# Side-chain replacements at a nanobody–sulfurtransferase interface

## The starting interface

The starting design is a 120-residue nanobody (VHH) modelled against a sulfurtransferase.

Nanobody sequence: QLQLVESGGGLVQAGGSMRLSCAASGTFDIVLYGWHRQAPGKQRELVARIDDYSTKYDDSVKGRFTISRDNTKNTVYLQMNSLKVEDTAVYYCAAVVRLSRGGSTFKSYWGQGTQVTVSS

Target sequence: MNNLNADFHVARDTEGYLIDPTDWNELVAAQLAAEEGIELSEVYWPLLRFMRDAWTTNHIAPDVRHVLDFLVSEQGFDKKTAKQQLYKLFPYGYVKQACKIAGMQRPRVWSTG

Co-folded model of the target and the binder:
């Protein structure tokens, strides 16, 4: 437990997505974010937990519109700028960054996800 | 700063059962608990871990050991059934704490360890 990397060697695909989403926890999330050049601050964690709760219930990544609704209703995001604010948190996109950091599997050949 | 106190270790016959407990003191944002063990002459290895999202086990203990926790008591447990001589080791409780408010800075804390000896 003294070495974060030693405790969380989880299987990843060639694009860096988790192979098994049940390997995810907040330490894994921090490692995935760091690989994307993102330091997870206070605003990220409620969003990531919402996505994980949705995945646990439905076994698919939540639609970005559901994430935006959560951010507006529960996290005080402004409805007019919520999408812009989300892209500030994840500059390279919801699927490539938010879903990856939340421990979702890689979308199979541009499938919905 | 965080103190972890293990209890429940001792001597048990092969095939028997034992329950380890680990109480965390203080008001900390603990995001993960783990049980590790170290047999004589071996490296310390992860036995089981638990967080808000899942539990995971080393293959050698799957189906025999169960990790659980009580967040209201800041306590983690390891129920060990069908014990084997090769389970003999010092068992360490570990906890990972989030240090930064809402951030991604984490620190691991360890207990002093409790001896489990399985006799044939």
């Amino acid at each position: 437990m003294n070495n974060l990397n030693a405790d969380f060697h989880v299987a990843r695909d060639t694009e860096g997505y988790l192979i098994d989403p049940t390997d995810w926890n907040e330490l894994v999330a921090a490692q995935l974010a760091a690989e994307e050049g993102i330091e997870l601050s206070e605003v990220y964690w409620p969003l990531l937990r919402f996505m994980r709760d949705a995945w646990t219930t439905n076994h698919i990544a939540p639609d970005v519109r559901h994430v935006l609704d959560f951010l507006v209703s529960e996290q005080g995001f402004d409805k007019k700028t919520a999408k812009q604010q989300l892209y500030k948190l994840f500059p390279y996109g919801y699927v490539k960054q938010a879903c990856k950091i939340a421990g979702m599997q890689r979308p199979r050949v541009w499938s919905t996800g | 700063q965080l103190q972890l106190v293990e209890s429940g270790g001792g001597l048990v016959q092969a095939g028997g059962s034992m329950r380890l407990s680990c109480a965390a003191s203080g008001t900390f944002d603990i995001v993960l608990y783990g049980w590790h063990r170290q047999a004589p002459g071996k490296q310390r290895e992860l036995v089981a871990r638990i967080d808000d999202y899942s539990t995971k086990y080393d293959d050698s203990v799957k189906g025999r050991f169960t990790i659980s926790r009580d967040n209201t008591k800041n306590t983690v447990y390891l129920q060990m059934n069908s014990l084997k001589v090769e389970d003999t080791a010092v068992y360490y409780c570990a906890a990972v704490v989030r240090l930064s408010r809402g951030g991604s800075t984490f620190k691991s804390y360890w207990g002093q360890g409790t001896q489990v000896t399985v006799s044939s």

Numbering is sequential along each chain, and residues belong to the nanobody unless marked as the target's. In CDR2, R49 rests against target F8, D51 hydrogen-bonds to target N25, and K56 forms salt bridges with target D20 and D23. In CDR3, R98 pairs with target E26, S104 makes a main-chain hydrogen bond with target L40, and F106 lies against target L27.

All structures and effects described here come from computation, and none has been measured experimentally. Each step modifies the parent sequence, meaning the best design up to that point, and is carried forward only if it scores above that parent.

## The CDR1 edge and CDR3

V31H scores far below the parent sequence. V31 in CDR1 only grazes target E26 and L27, and the histidine variant has no reliably predicted pose. A larger, more polar ring may fit poorly here, although the light contacts of valine do not establish a cause.

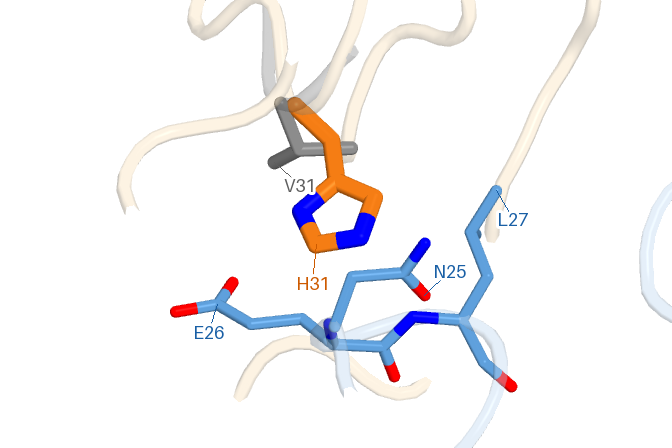
V31H is overlaid on the parent pose, with the old side chain in gray, the new one in orange, and target N25, E26 and L27 in blue. These views use one predicted model apiece and draw its polar contacts as dashes; only those that persist from model to model count as bonds in the text.

With S104N in CDR3, predicted affinity is lower. Serine pairs its backbone with that of target L40, whereas the variant cannot be placed with confidence. Asparagine offers the same backbone groups, so the cost plausibly lies in fitting a longer side chain where the two main chains meet.

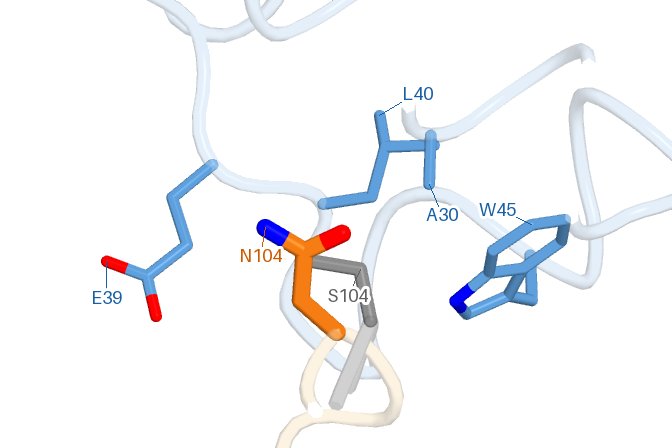
S104N is shown with target A30, E39, L40 and W45.

R98G, in the same loop, scores far below the parent. The arginine bridges to target E26, despite lying near the like charge of target R49, and no dependable pose emerges with glycine. Removing the side chain probably costs contact surface and may also loosen CDR3.

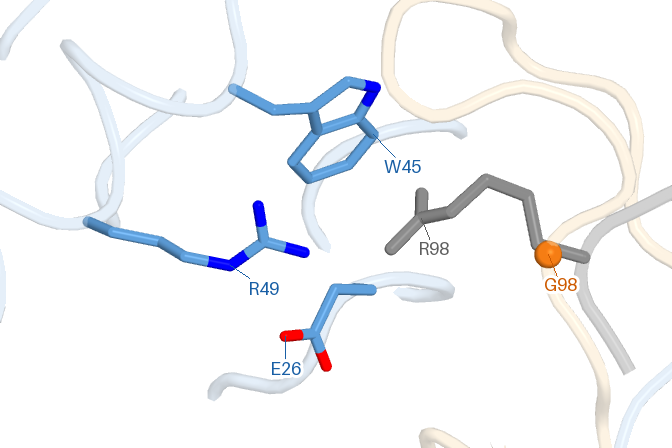
R98G is shown with target E26, W45 and R49.

The double replacement R98L/R101P scores about level with the parent and is not retained. L98 gives up the salt bridge and leans on target W45, while position 101 brushes target E42 as either residue. Elsewhere, D29 gains a salt bridge to target R49, and hydrogen bonds to target T22 and W45 disappear. Hydrophobic packing at 98 may compensate for the lost charge pair, though the effect of the proline is not separated.

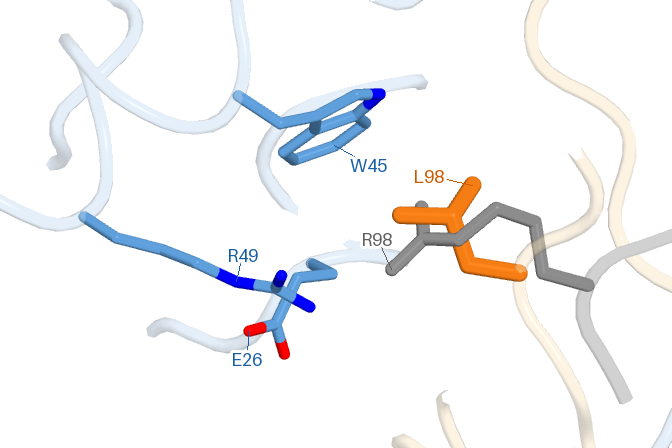
R98L is shown with target E26, W45 and R49.

## Around target F8 and N25

Predicted affinity is much lower for R49E. This CDR2 arginine lies against the ring of target F8, and the glutamate variant lacks a trustworthy pose. A shorter, negative side chain is probably a poor partner for an aromatic ring, particularly with the acidic target D23 nearby.

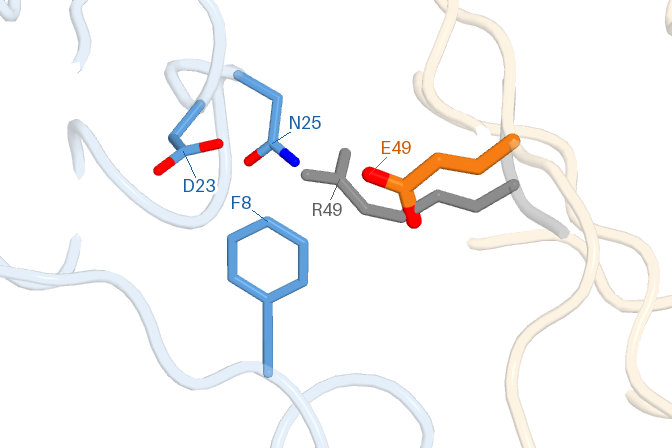
Nanobody R49E is shown with target F8, D23 and N25.

L32S in CDR1 scores far below the parent sequence. Leucine makes only glancing contact with target N25 and L27, yet with serine the placement of the nanobody becomes uncertain. The direct contacts do not explain so large a loss; leucine may help to support the neighbouring loops.

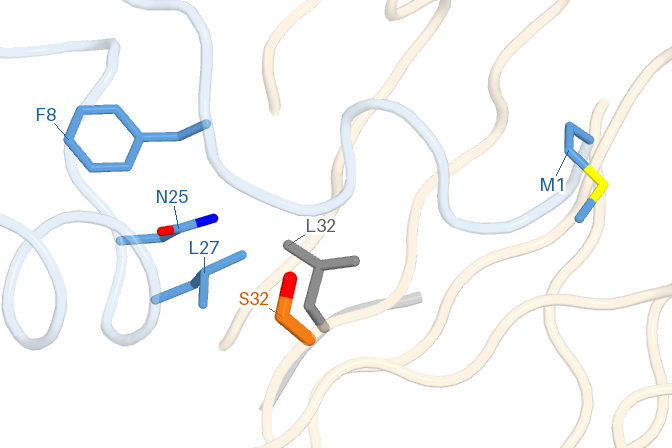
L32S is shown with target M1, F8, N25 and L27.

D29N/S108T scores above the parent, and both replacements are carried forward. Position 29 in CDR1 has no stable target contact before or after. In CDR3, the hydrogen bond from S108 to the backbone of target M1 gives way to light contact between T108 and target L4 and F8. The nanobody shifts: H36 engages target D7 and F8, R49 bridges to target D23, and W110 leaves target M1. This reseating may account for the gain, which cannot be assigned to either replacement alone.

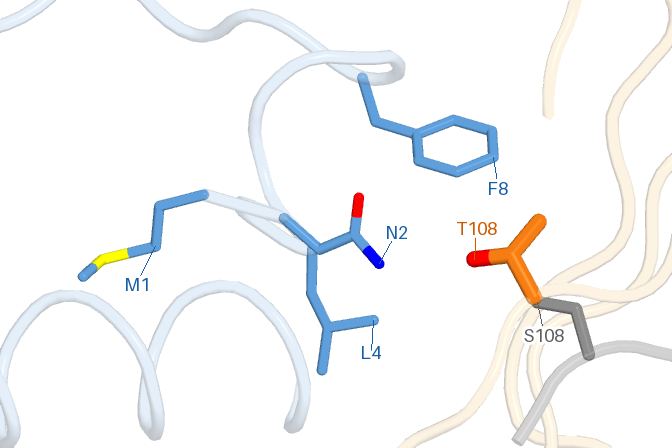
S108T is shown with target M1, N2, L4 and F8.

With D51N in CDR2, predicted affinity is higher, and the variant becomes the parent sequence. Aspartate hydrogen-bonds to and rests on target N25, whereas asparagine only skims target W24 and N25. The pose moves again, bringing V31 against target E26 and both L46 and R49 to target D7, the latter through a salt bridge. L32 and H36 lose their packing with target F8. Removing a negative charge probably suits this acidic surface, even at the expense of a direct bond.

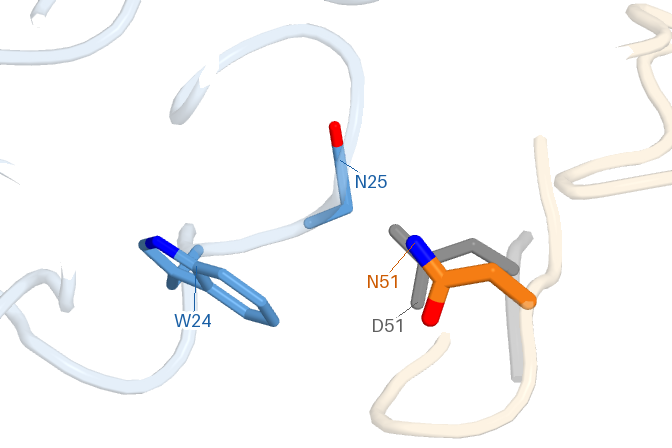
D51N is shown with target W24 and N25.

## The CDR2 and CDR3 contact patches

T55S leaves predicted affinity essentially unchanged, so threonine stays. Neither side chain at this CDR2 position contacts the target consistently. Hydrogen bonds appear from N51 to the backbone of target W24 and from Y53 to target D53, but bring no evident benefit.

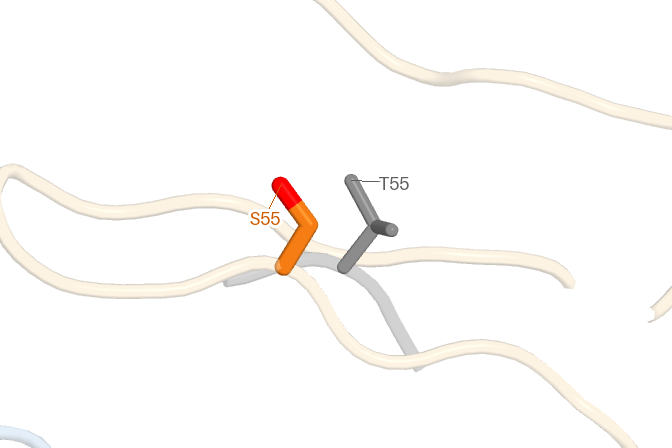
T55S is shown, with no target residue near enough to draw.

S104F scores far below the parent. Serine is by now held to the backbone of target L40 through both its main chain and its side chain. Phenylalanine spreads over target E39, L40 and S41 without those hydrogen bonds, and the pose shifts, separating L46 and R49 from target D7. Together with S104N, this suggests that close backbone pairing here needs a small residue.

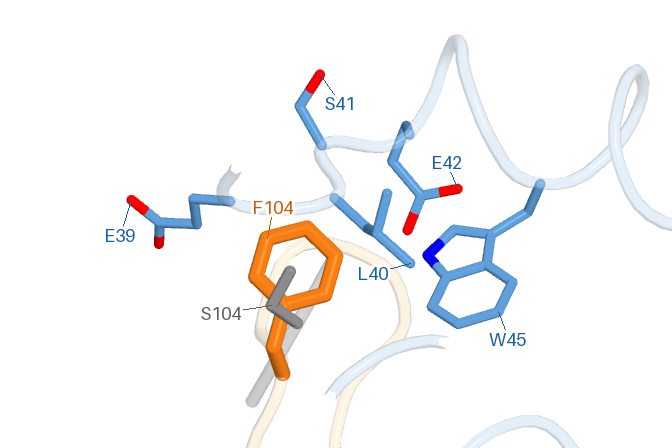
S104F is shown with target E39, L40, S41, E42 and W45.

For K56H/S100K, predicted affinity is much lower. K56 in CDR2 bridges target D20 and D23, hydrogen-bonds to target T22 and lies along target F8, while S100 in CDR3 scarcely reaches target E42. The variant has no reliable pose. Loss of the lysine network is the likelier cause, but this step does not separate the two replacements.

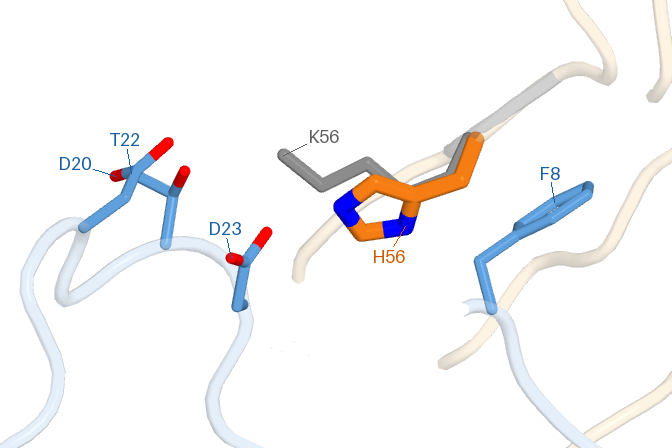
K56H is overlaid on the parent pose beside target F8, D20, T22 and D23.

K56I on its own scores far below the parent sequence. Isoleucine keeps a hydrocarbon surface but cannot make the salt bridges or the side-chain hydrogen bond, and no convincing complex is predicted. Both isoleucine and the mostly neutral histidine lack the long reach and positive tip that target D20 and D23 appear to favor.

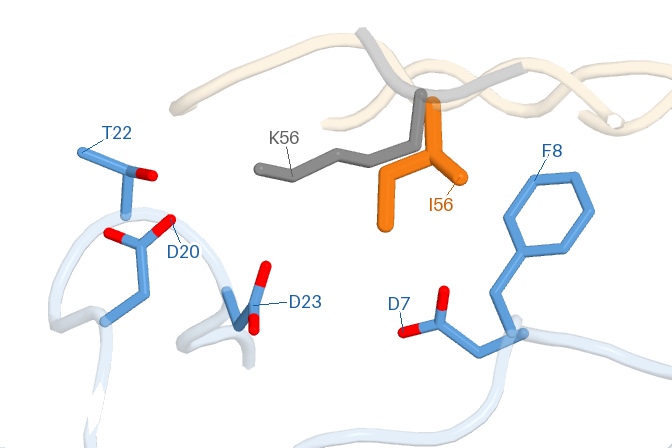
K56I is overlaid on the parent pose beside target D7, F8, D20, T22 and D23.

D58E/F106Y gives a much lower predicted affinity. In the parent, D58 in CDR2 touches target F8, and F106 in CDR3 nestles among target E26, L27, A30 and W45. Although both changes are conservative, the variant cannot be positioned reliably. The added hydroxyl may be hard to bury, or the longer acid may crowd target F8; either could be responsible.

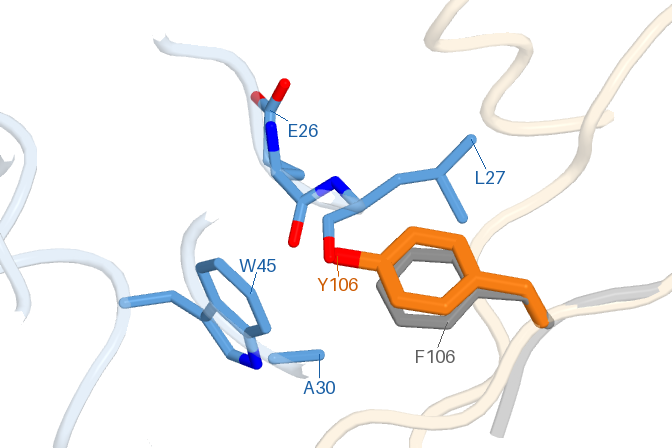
F106Y is overlaid on the parent pose beside target E26, L27, A30 and W45.

The pair S54L/R98S scores far below the parent. S54 in CDR2 hydrogen-bonds to the backbone of target T22, and R98, in this parent, bridges to target E42 and lies against target W45. The variant's pose is unresolved. Leucine lacks the hydroxyl, and serine, like glycine earlier, offers little packing surface at 98, so both replacements may contribute.

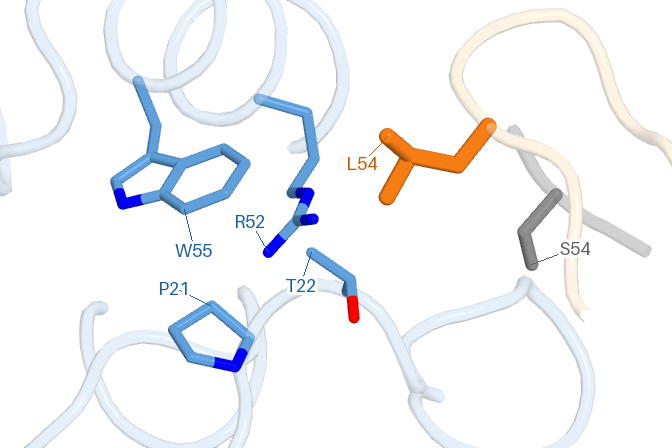
S54L is shown with target P21, T22, R52 and W55.

Predicted affinity is lower with N51S. Both residues make only marginal contact with target W24 and N25, so the local contacts do not explain the difference. Farther away, L46 and R49 release target D7 and K56 leaves target F8, while L32 meets target F8 and R98 pairs with target E26. Asparagine may matter through the way it seats CDR2.

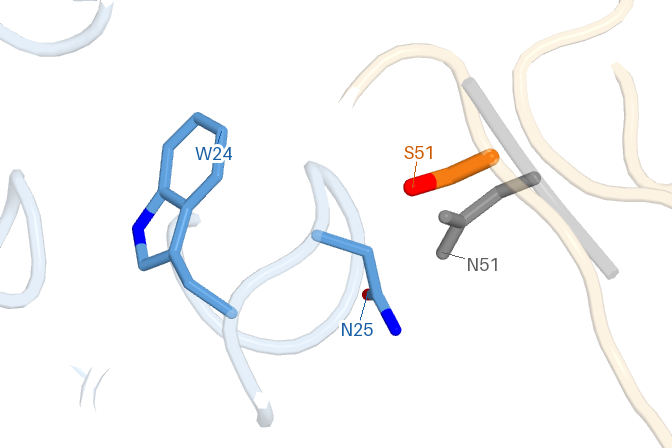
N51S is shown with target W24 and N25.

N51F/S104T scores far below the parent sequence. It puts a large ring where N51 skirts target W24 and N25, and a branched residue where S104 bonds to the backbone of target L40. No pose is predicted with confidence. Crowding is plausible at either site, and at 104 it would agree with the asparagine and phenylalanine results.

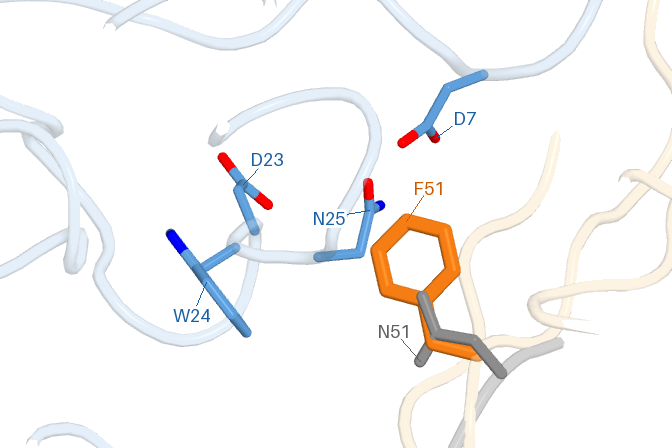
N51F is overlaid on the parent pose beside target D7, D23, W24 and N25.

With F106K, predicted affinity is much lower. The phenyl ring covers a largely nonpolar patch formed by target L27, A30 and W45, next to target E26, and the lysine variant finds no well-defined placement. Any attraction to that glutamate apparently fails to offset losing the ring and bringing a charge onto this patch.

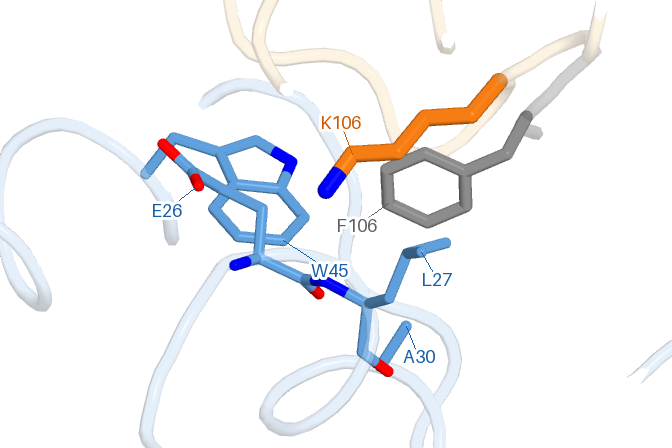
F106K is overlaid on the parent pose beside target E26, L27, A30 and W45.

## The margins of CDR1 and CDR3

L32F scores far below the parent. Leucine lightly touches target A6, N25 and L27, whereas phenylalanine presses against target F8, N25 and L27. Meanwhile, the main-chain bond between S104 and target L40 is lost, so the extra bulk may disturb the fit of CDR3. Given the L32S result, this position seems to suit a nonpolar residue of intermediate size.

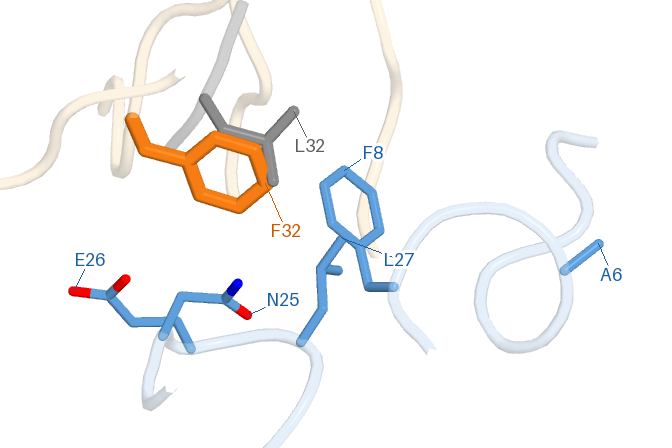
L32F is shown with target A6, F8, N25, E26 and L27.

K107E in CDR3 scores above the parent sequence and is retained. Neither lysine nor glutamate has a persistent target contact, so the effect appears to be indirect. N29 gains a hydrogen bond to target E26, V31 settles against target N25, and R49 bridges to target D23, while K56 loses its packing with that aspartate. The charge reversal may adjust how the loops sit, but the contacts do not show how.

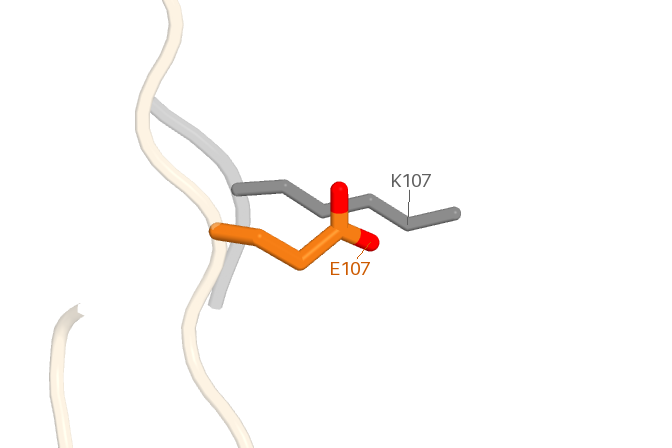
K107E is shown, with no target residue near enough to draw.

## The interface as a whole

The best design carries D29N/D51N/K107E/S108T, and its predicted affinity is much higher than that of the starting design. Its interface is modelled with confidence. N29 hydrogen-bonds to target E26, N51 to the backbone of target T22 and W24, and T108 to target N2.

Final sequence: QLQLVESGGGLVQAGGSMRLSCAASGTFNIVLYGWHRQAPGKQRELVARINDYSTKYDDSVKGRFTISRDNTKNTVYLQMNSLKVEDTAVYYCAAVVRLSRGGSTFETYWGQGTQVTVSS

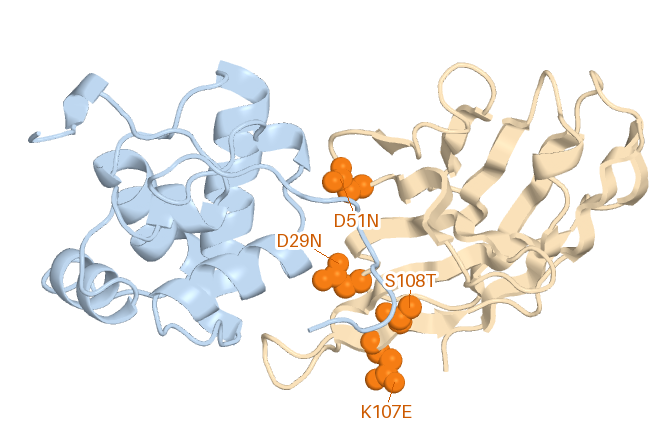
The final complex is shown with the target in pale blue, the nanobody in pale orange, and the side chains of D29N/D51N/K107E/S108T as orange spheres.

The predictions favor a binder that preserves two contact patches. In CDR2, they favor long, positive side chains at 49 and 56, which lie against target F8 and pair with nearby aspartates. Beside them, neutral asparagine is preferred to aspartate or serine at 51, while Y53 and S54 hold the region around target T22. In CDR3, they favor phenylalanine at 106 over target L27, A30 and W45, and a small serine at 104 for backbone pairing with target L40. Position 98 appears to need enough length to reach target E26 or W45, with leucine tolerated in the company of R101P. In CDR1, valine at 31 and leucine at 32 are preferred to the alternatives tried.

The computed gains come from removing acidic groups or making modest changes around these patches, and from one charge reversal outside direct contact. The predictions argue against removing the positive charges at 49 and 56, charging 106, stripping the side chain from 98, enlarging 31 or 104, or markedly changing the size of 32, even when a larger residue makes more local contact.